# Side-chain changes in a nanobody against a halobacterial ester cyclase

The starting design was a nanobody (VHH) modelled against an ester cyclase from Halobacteria. All structures and binding outcomes described here were computed, not measured.

Target sequence: MTDTTTRSDGAELAQRLIEEVWSKGQLEVIDEIVSEDYVDYFAGEPNVRGREGLKEYVTETRESFPDFGKDIEGLVVNGDSVALRFTATGTHEGEYGGIEPTGKEISFAGSIFFHIDDGEITATYESADMLGLMEQLDAV

Starting nanobody: DVQLQASGGGSVQAGGSLRLSCVASQNISRFFILGWYRQVPGSQRERVALIFEDKSSYAGSVEGRFTISRDNAKNSIYLQMNNLKPEDSAVYYCRAFRRLSYWGQGTQVTVSS

Predicted complex (target, then binder):
């Protein structure tokens, strides 16, 4: 039987990262739920490391899209693993990768797989429709 | 954890040319946007050129004179600068972007009359 406490903790950690950190910009939550040894992988490659790297990543994203948010579309837990699908939304009001603000509202889908250890998120593996995002910004 | 090393700056008379290089510590094919920026002391950093897949865009002040390019095999981004003007004098920075920006340390370009 899977430990109910472990499942609840993992789902709660993932939900807090999405809702409190990404969607509300509450960076202090990172110190509570993310490991010092954390690594985020995007499309299979290391993207950011550690709590400070994640804070920078969230900050830079929300500078480009101040109303950035992710809506969880589905979530599953198995042991120390959590997986979710999301829809991200925002309004392009700040520079993003060199693209000057367009004022456009964007929406794109993605997924994140989480690894949990000792009550903290130690890794996230994300994939997202970046081509769709760039097309919405008329960048391709 | 991407390191970018910019080089190729220097002093040149107006009308001259320079080629800037930026070498990445990781495979540059993984980035969506690669670019060159410049900054004059006391001013904000401004976009000079971007590569977006196979498409390039340029600031109006450099279009027709500057060419951005990439060599994935050498993990390098280039800026060919022709017909240089004194107003092109600045520190030039390369940038790589996937979800987070990585910046080079800059290389000084000085164009004298």
């Amino acid at each position: 039987m899977t430990d109910t406490t472990t499942r609840s903790d993992g789902a709660e950690l993932a939900q807090r990262l999405i809702e409190e950190v990404w969607s509300k910009g509450q960076l202090e939550v990172i110190d509570e739920i993310v490991s010092e040894d954390y690594v985020d992988y995007f499309a299979g490659e290391p993207n950011v490391r550690g709590r400070e790297g994640l804070k920078e990543y969230v900050t830079e994203t929300r500078e480009s899209f101040p109303d950035f948010g992710k809506d969880i579309e589905g979530l599953v837990v198995n042991g120390d693993s959590v997986a979710l699908r999301f829809t991200a939304t925002g309004t392009h009001e700040g520079e993003y990768g060199g693209i000057e603000p367009t004022g456009k509202e964007i929406s794109f889908a993605g997924s994140i797989f989480f690894h949990i250890d000792d009550g903290e998120i130690t890794a996230t593996y994300e994939s997202a429709d970046m081509l769709g995002l760039m097309e919405q910004l008329d960048a391709v | 954890d991407v390191q970018l090393q910019a080089s190729g700056g220097g002093s040149v008379q107006a009308g001259g040319s320079l080629r800037l290089s930026c070498v990445a510590s990781q495979n540059i094919s993984r980035f969506f946007i690669l670019g060159w920026y410049r900054q004059v002391p006391g001013s904000q950093r401004e976009r000079v050129a971007l590569i977006f897949e196979d498409k390039s865009s340029y600031a109006g002040s450099v279009e027709g004179r500057f060419t951005i390019s990439r060599d994935n095999a050498k993990n390098s981004i280039y800026l060919q600068m022709n017909n240089l003007k004194p107003e092109d004098s600045a520190v030039y920075y390369c940038r790589a972007f996937r979800r987070l920006s990585y910046w080079g340390q800059g290389t000084q370009v000085t164009v004298s009359s």

Residues are numbered sequentially along each chain, not by an antibody scheme.

All three of the nanobody's binding loops (CDRs) reached the target. In CDR1, Arg30 formed a salt bridge with target Glu45, Phe32 lay against target Phe42 and Met130, and Ile33 met target Gly97, Ile99 and Met134. In CDR2, Phe52 covered target Met134, Ala139 and Val140.

In CDR3, Arg95 paired with target Glu95, Phe97 rested on target Tyr96 and Gly97, and Leu100 leaned on target Glu56 and Glu60. The nanobody's Arg99 hydrogen-bonded to target Tyr57 and paired with target Glu126, close to the like charge of target Lys70.

## 1. R98M

R98M in CDR3 left predicted affinity about the same. Arginine had rested on target Phe42 and hydrogen-bonded to the backbone of target Pro46. Methionine kept only the Phe42 contact, suggesting that the hydrogen bond was dispensable or offset by small adjustments elsewhere. The starting sequence remained the working design.

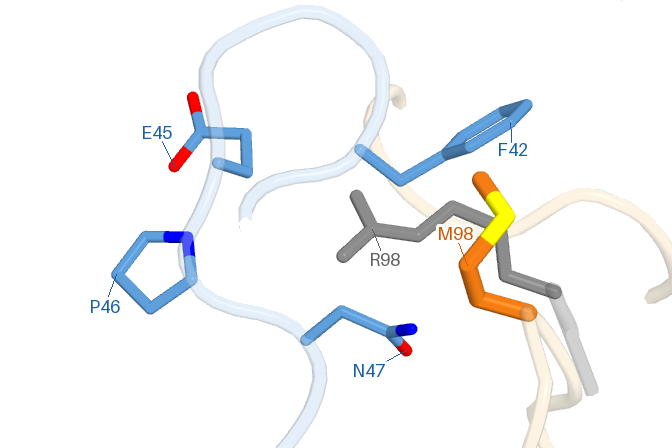
R98M, with the old side chain in gray, the new one in orange, and target Phe42, Glu45, Pro46 and Asn47 in blue. Only one of the repeated predictions is pictured each time, with dashes for its possible hydrogen bonds; the description keeps to bonds found in a majority of the models.

## 2. K55L and S101V

Together, K55L and S101V were strongly disfavored by the calculation and were dropped. Lys55 in CDR2 had only grazed target Val140, as Ser101 in CDR3 had target Glu60. The variant could not be placed reliably, and those faint contacts did not explain so large a loss.

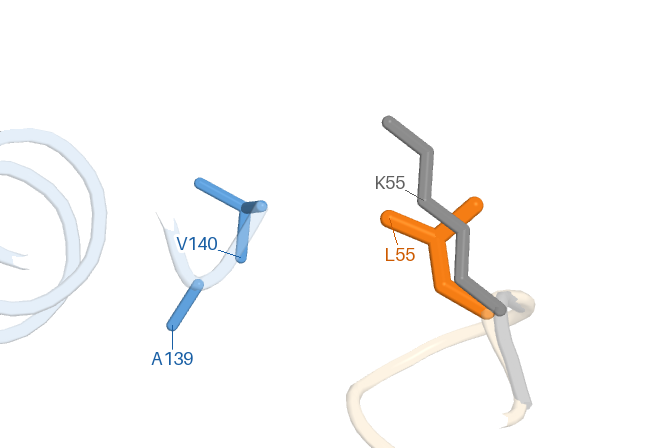
K55L beside target Ala139 and Val140, with the variant overlaid on the earlier design's pose.

## 3. R30F, F32L and R95Q

Predicted affinity rose with R30F, F32L and R95Q. In CDR1, Phe30 stayed against target Glu45 without the salt bridge, while Leu32 left target Phe42, kept Met130 and gained Tyr96 and Met134. In CDR3, Gln95 gave up the bridge to target Glu95, and Arg99 lost both its pairing with target Glu126 and its closeness to target Lys70.

Leucine may have fitted the methionine-rich patch better than a rigid ring, but no change was isolated. All three entered the working design.

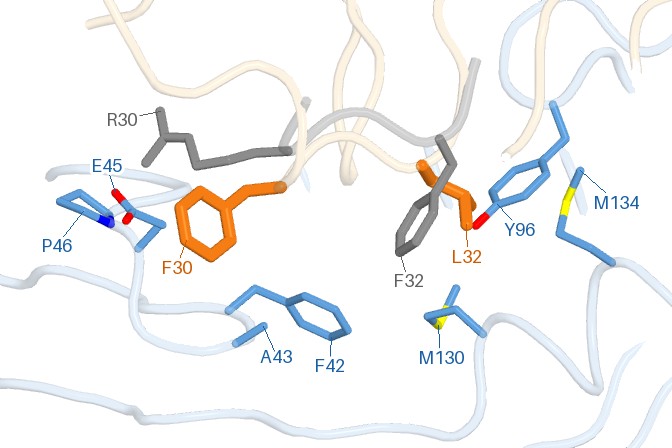
F32L and R30F among target Phe42, Ala43, Glu45, Pro46, Tyr96, Met130 and Met134.

## 4. S56I, F97L and R99K

The design carrying S56I, F97L and R99K underperformed badly in silico and was set aside. Ser56 had been marginal, but Phe97 had covered target Tyr96 and Gly97, and Arg99 had reached target Phe42, Asn47, Tyr57 and Met130. Disturbing both CDR3 residues may have been costly, though the modelled complex was too uncertain to show how.

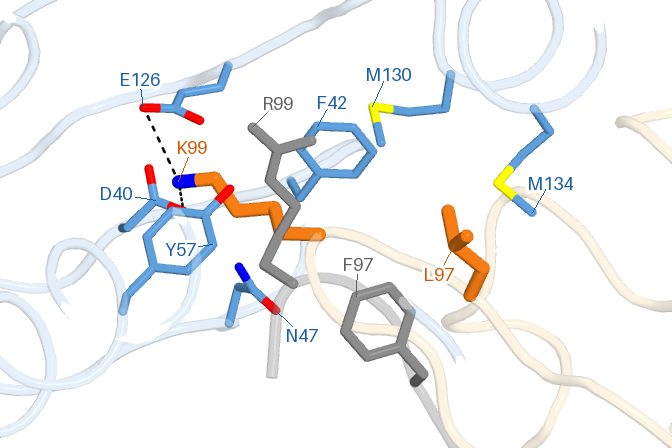
R99K and F97L with target Asp40, Phe42, Asn47, Tyr57, Glu126, Met130 and Met134.

## 5. F30L, K55Q and L100P

With F30L, K55Q and L100P, the modelled interaction got much weaker. Leu30 still met target Glu45, but Gln55 only skimmed target Leu131 and Val140. Leu100 had lain along target Glu56, Tyr57 and Glu60, a helix that proline scarcely reached.

The nanobody shifted, with Leu32 losing target Tyr96 and Met134 and Ile33 losing target Ile99. Proline's constrained backbone may have contributed by reshaping CDR3. None of the changes was kept.

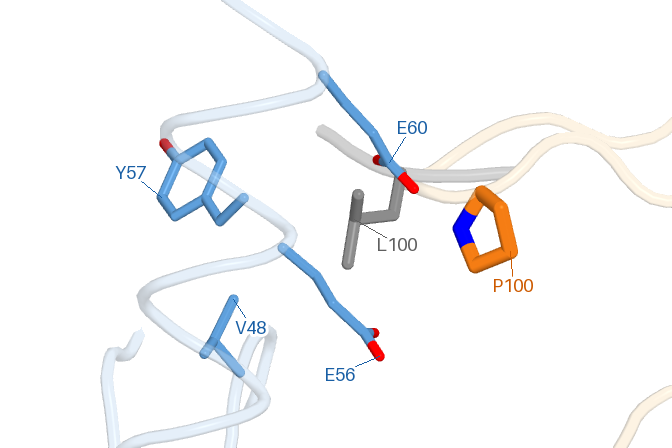
L100P beside target Val48, Glu56, Tyr57 and Glu60.

## 6. F30Y, Q95G and R98I

The combination of F30Y, Q95G and R98I was expected to reduce affinity and was discarded. Tyr30 preserved the contact with target Glu45, while Gly95 made no lasting contact. Ile98 lost target Phe42 and the hydrogen bond to target Pro46, perhaps because it lacked the reach of arginine or methionine. Framework Tyr37 gained a hydrogen bond to the backbone of target Gly97, but Leu32 and Ile33 shed the same contacts as in design 5.

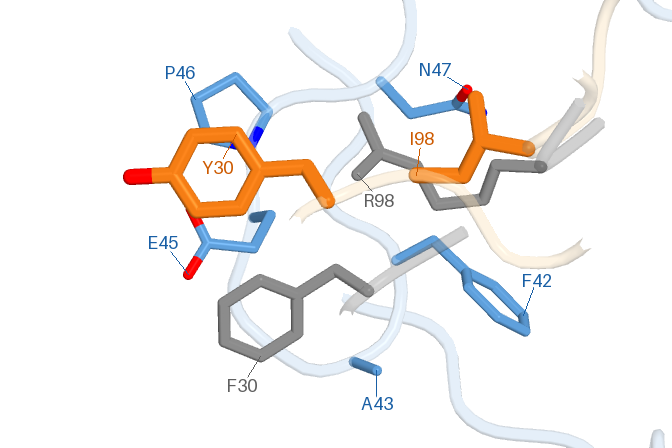
R98I and F30Y near target Phe42, Ala43, Glu45, Pro46 and Asn47.

## 7. K55L, S56I and F97Y

Predicted affinity fell sharply after K55L, S56I and F97Y. Both changed CDR2 residues lost touch with target Val140, whereas Tyr97 sat on target Tyr96 and Gly97 as phenylalanine had. The nanobody's Tyr37 again engaged the target's loop while Leu32 and Ile33 lost partners. The cause could not be assigned to one change, and the working design stood.

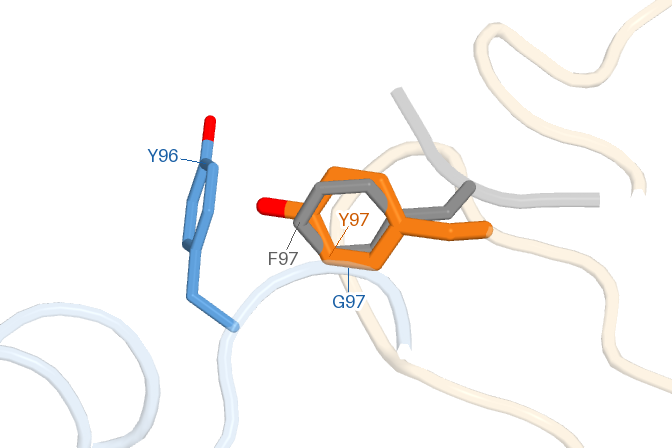
F97Y against target Tyr96 and Gly97.

## 8. R99G

R99G outperformed the working design in silico and was carried forward. Arginine had touched target Phe42, Asn47, Tyr57 and Met130 and hydrogen-bonded to that tyrosine, whereas glycine merely brushed target Tyr57 and Glu60.

Contacts alone did not explain the gain. Burying a bulky, charged group may have cost more than its interactions repaid, or glycine may have let CDR3 adopt a less strained backbone.

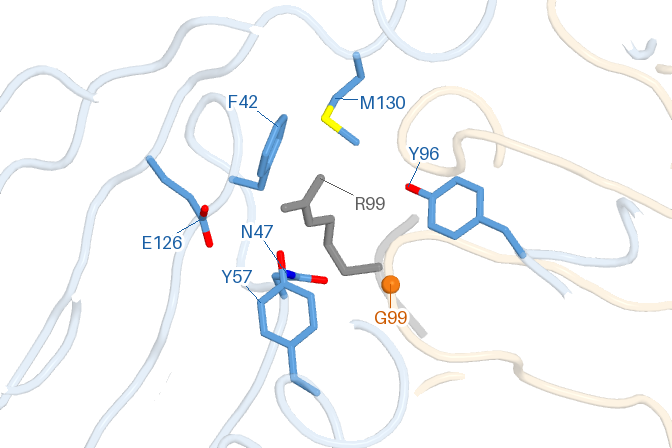
R99G amid target Phe42, Asn47, Tyr57, Tyr96, Glu126 and Met130.

## 9. L100I

The calculation neither favored nor disfavored L100I. Isoleucine retained target Glu56 and Tyr57 but lost Glu60, so the helix surface seemed to accept either aliphatic shape. Leucine stayed in the working design.

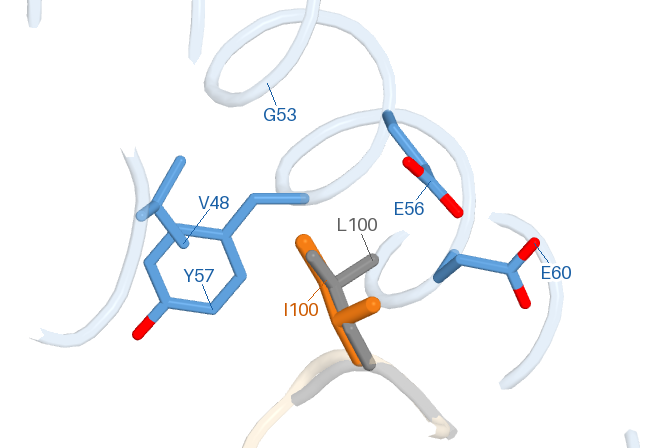
L100I alongside target Val48, Gly53, Glu56, Tyr57 and Glu60.

## 10. Q95R and R98M

The modelled interaction got stronger with Q95R and R98M, and both joined the working design. Glutamine had hardly reached target Gly97 and Gly98, while the restored Arg95 lay on target Gly97 and regained its salt bridge with target Glu95. Met98 touched target Phe42 as arginine had.

Since R98M alone had been neutral, the salt bridge was the likelier source of the gain, although that earlier comparison used a different background.

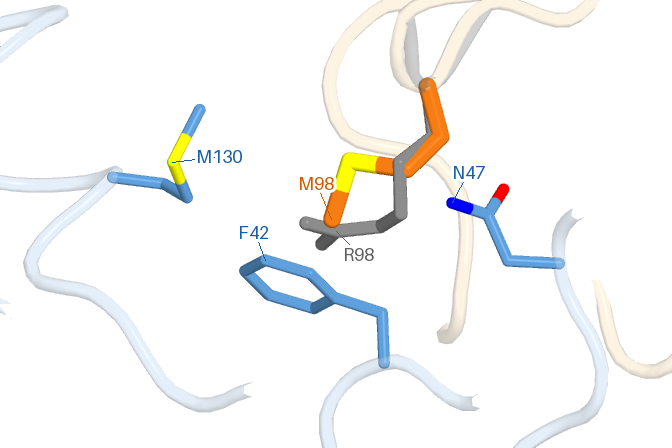
R98M with target Phe42, Asn47 and Met130.

## 11. R95S and G99V

R95S with G99V was disfavored by the calculation, and neither was kept. Ser95 lost both the salt bridge to target Glu95 and the contact with target Gly97. Val99 gained target Phe42, Tyr57 and Met130, but Leu32 lost target Tyr96, and Gln26 lost a hydrogen bond it had been making to the backbone of target Pro46. The added nonpolar contact apparently did not cover these losses.

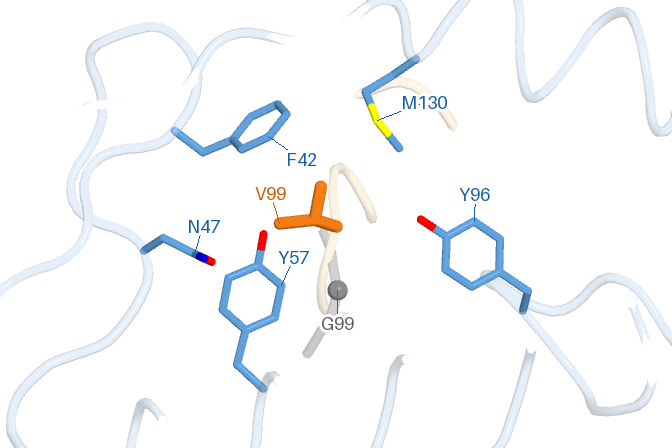
G99V among target Phe42, Asn47, Tyr57, Tyr96 and Met130.

## 12. F52Y

Predicted affinity held steady with F52Y in CDR2. Either ring covered target Leu131, Met134 and Val140, a nonpolar patch that seemed to offer the added hydroxyl little. Phenylalanine was retained.

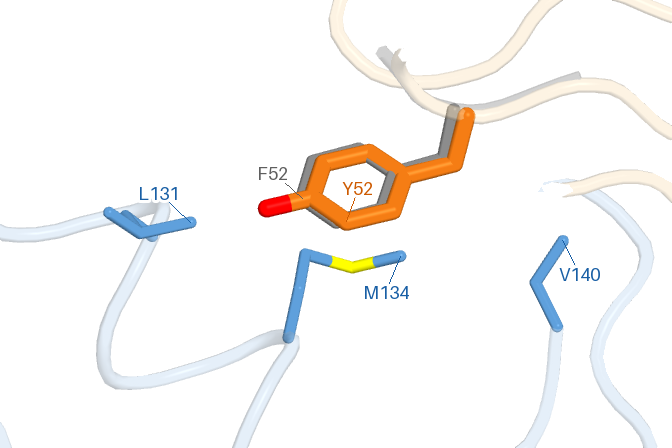
F52Y against target Leu131, Met134 and Val140.

## 13. G99I

On its own, G99I lowered predicted affinity, so glycine stayed. Isoleucine pressed against target Asn47 and Tyr57, where glycine had made little contact. As with arginine, more contact came with a poorer result. Because isoleucine is uncharged, this pointed toward crowding or backbone strain rather than charge alone.

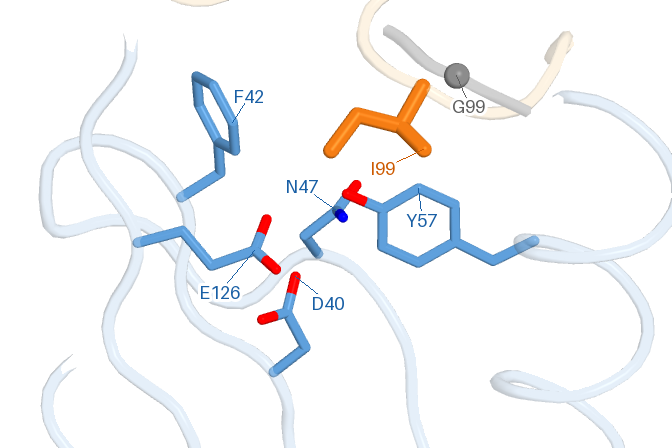
G99I near target Asp40, Phe42, Asn47, Tyr57 and Glu126.

## 14. Q26I, R95Y and G99M

Q26I, R95Y and G99M together were expected to reduce affinity greatly and were not adopted. Ile26 in CDR1 could not replace glutamine's hydrogen bond to target Pro46. Tyr95 kept target Gly97 but lacked the charge to pair with target Glu95.

Met99 reached target Phe42, Tyr57 and Met130, yet Phe30, Leu32 and Leu100 lost target Asn47, Tyr96 and Glu56, respectively. New framework interactions, including Asp1 pairing with target Arg49, apparently did not compensate.

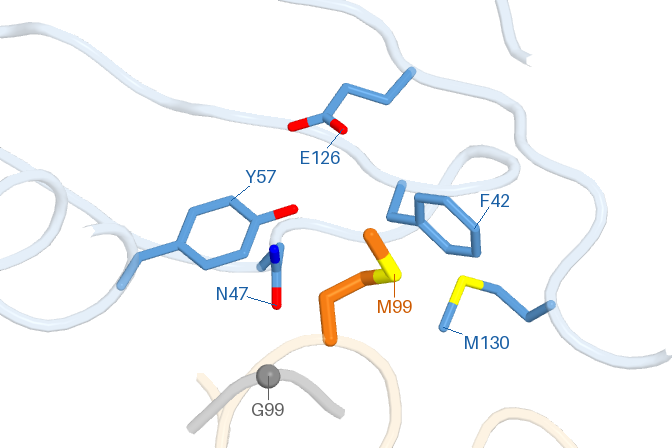
G99M with target Phe42, Asn47, Tyr57, Glu126 and Met130.

## 15. K55Y

K55Y performed on a par with the working design in silico. Tyrosine rested on target Val140 just as lysine had, suggesting that this CDR2 contact needed no positive charge. Lysine remained.

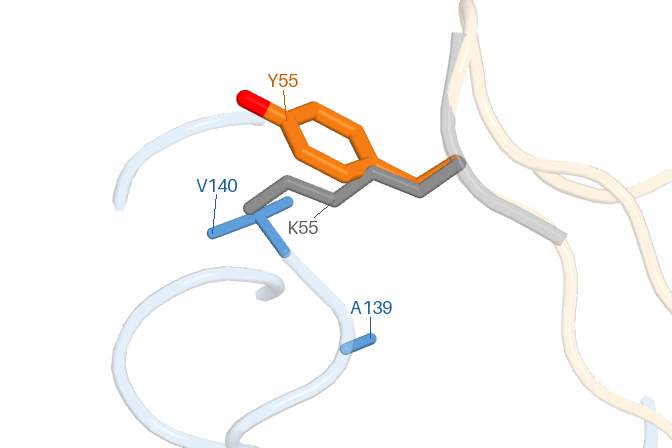
K55Y beside target Ala139 and Val140.

## 16. L32F and G99A

The modelled interaction became far weaker with L32F and G99A, and both were rejected. Leu32 had nestled among target Tyr96, Met130 and Met134, but phenylalanine found no stable partner. Ala99 touched target Tyr57.

Contacts across CDR1 changed, with Phe30 losing target Phe42 and Glu45 to the nanobody's Phe31 and Asn27. Phe32 had made contacts in the starting design, so its fit probably depended on its neighbors, and its effect could not be separated from alanine's.

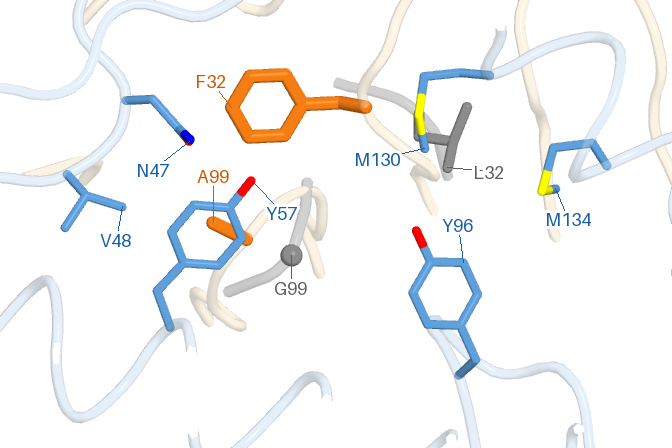
G99A and L32F among target Asn47, Val48, Tyr57, Tyr96, Met130 and Met134.

## The final design

Design 10 was the best overall, with predicted affinity far above the start. It carried R30F, F32L, R98M and R99G, with position 95 back at its original arginine.

Final nanobody: DVQLQASGGGSVQAGGSLRLSCVASQNISFFLILGWYRQVPGSQRERVALIFEDKSSYAGSVEGRFTISRDNAKNSIYLQMNNLKPEDSAVYYCRAFMGLSYWGQGTQVTVSS

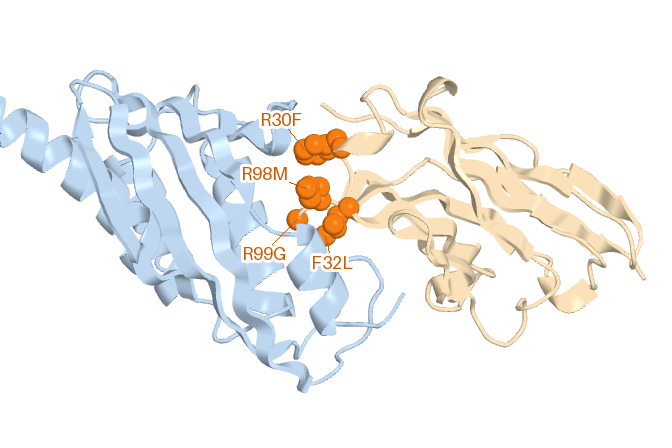
The final complex, with the target in pale blue, the nanobody in pale orange and the side chains that differ from the start as orange spheres.

## What this target wants from a binder

The predictions favored a largely nonpolar interface with a well-placed positive charge, the nanobody's Arg95 opposite target Glu95. They favored a CDR1 with aromatic Phe30 over target Phe42, Glu45 and Asn47, and aliphatic Leu32 against target Tyr96, Met130 and Met134, although these two were never changed alone. Ile33 and Phe97 covered the target's glycine-rich loop, and Gln26 supplied a hydrogen bond to the target's backbone.

Other nanobody positions allowed a choice: phenylalanine or tyrosine at 52, lysine or tyrosine at 55, a long methionine or arginine at 98, and leucine or isoleucine at 100.

At nanobody position 99 the predictions favored glycine, even though larger residues touched more of the target. They argued against filling that space and, less certainly because the changes came in groups, against proline at 100, replacing Phe97, or pulling Leu32 and Ile33 away from their partners.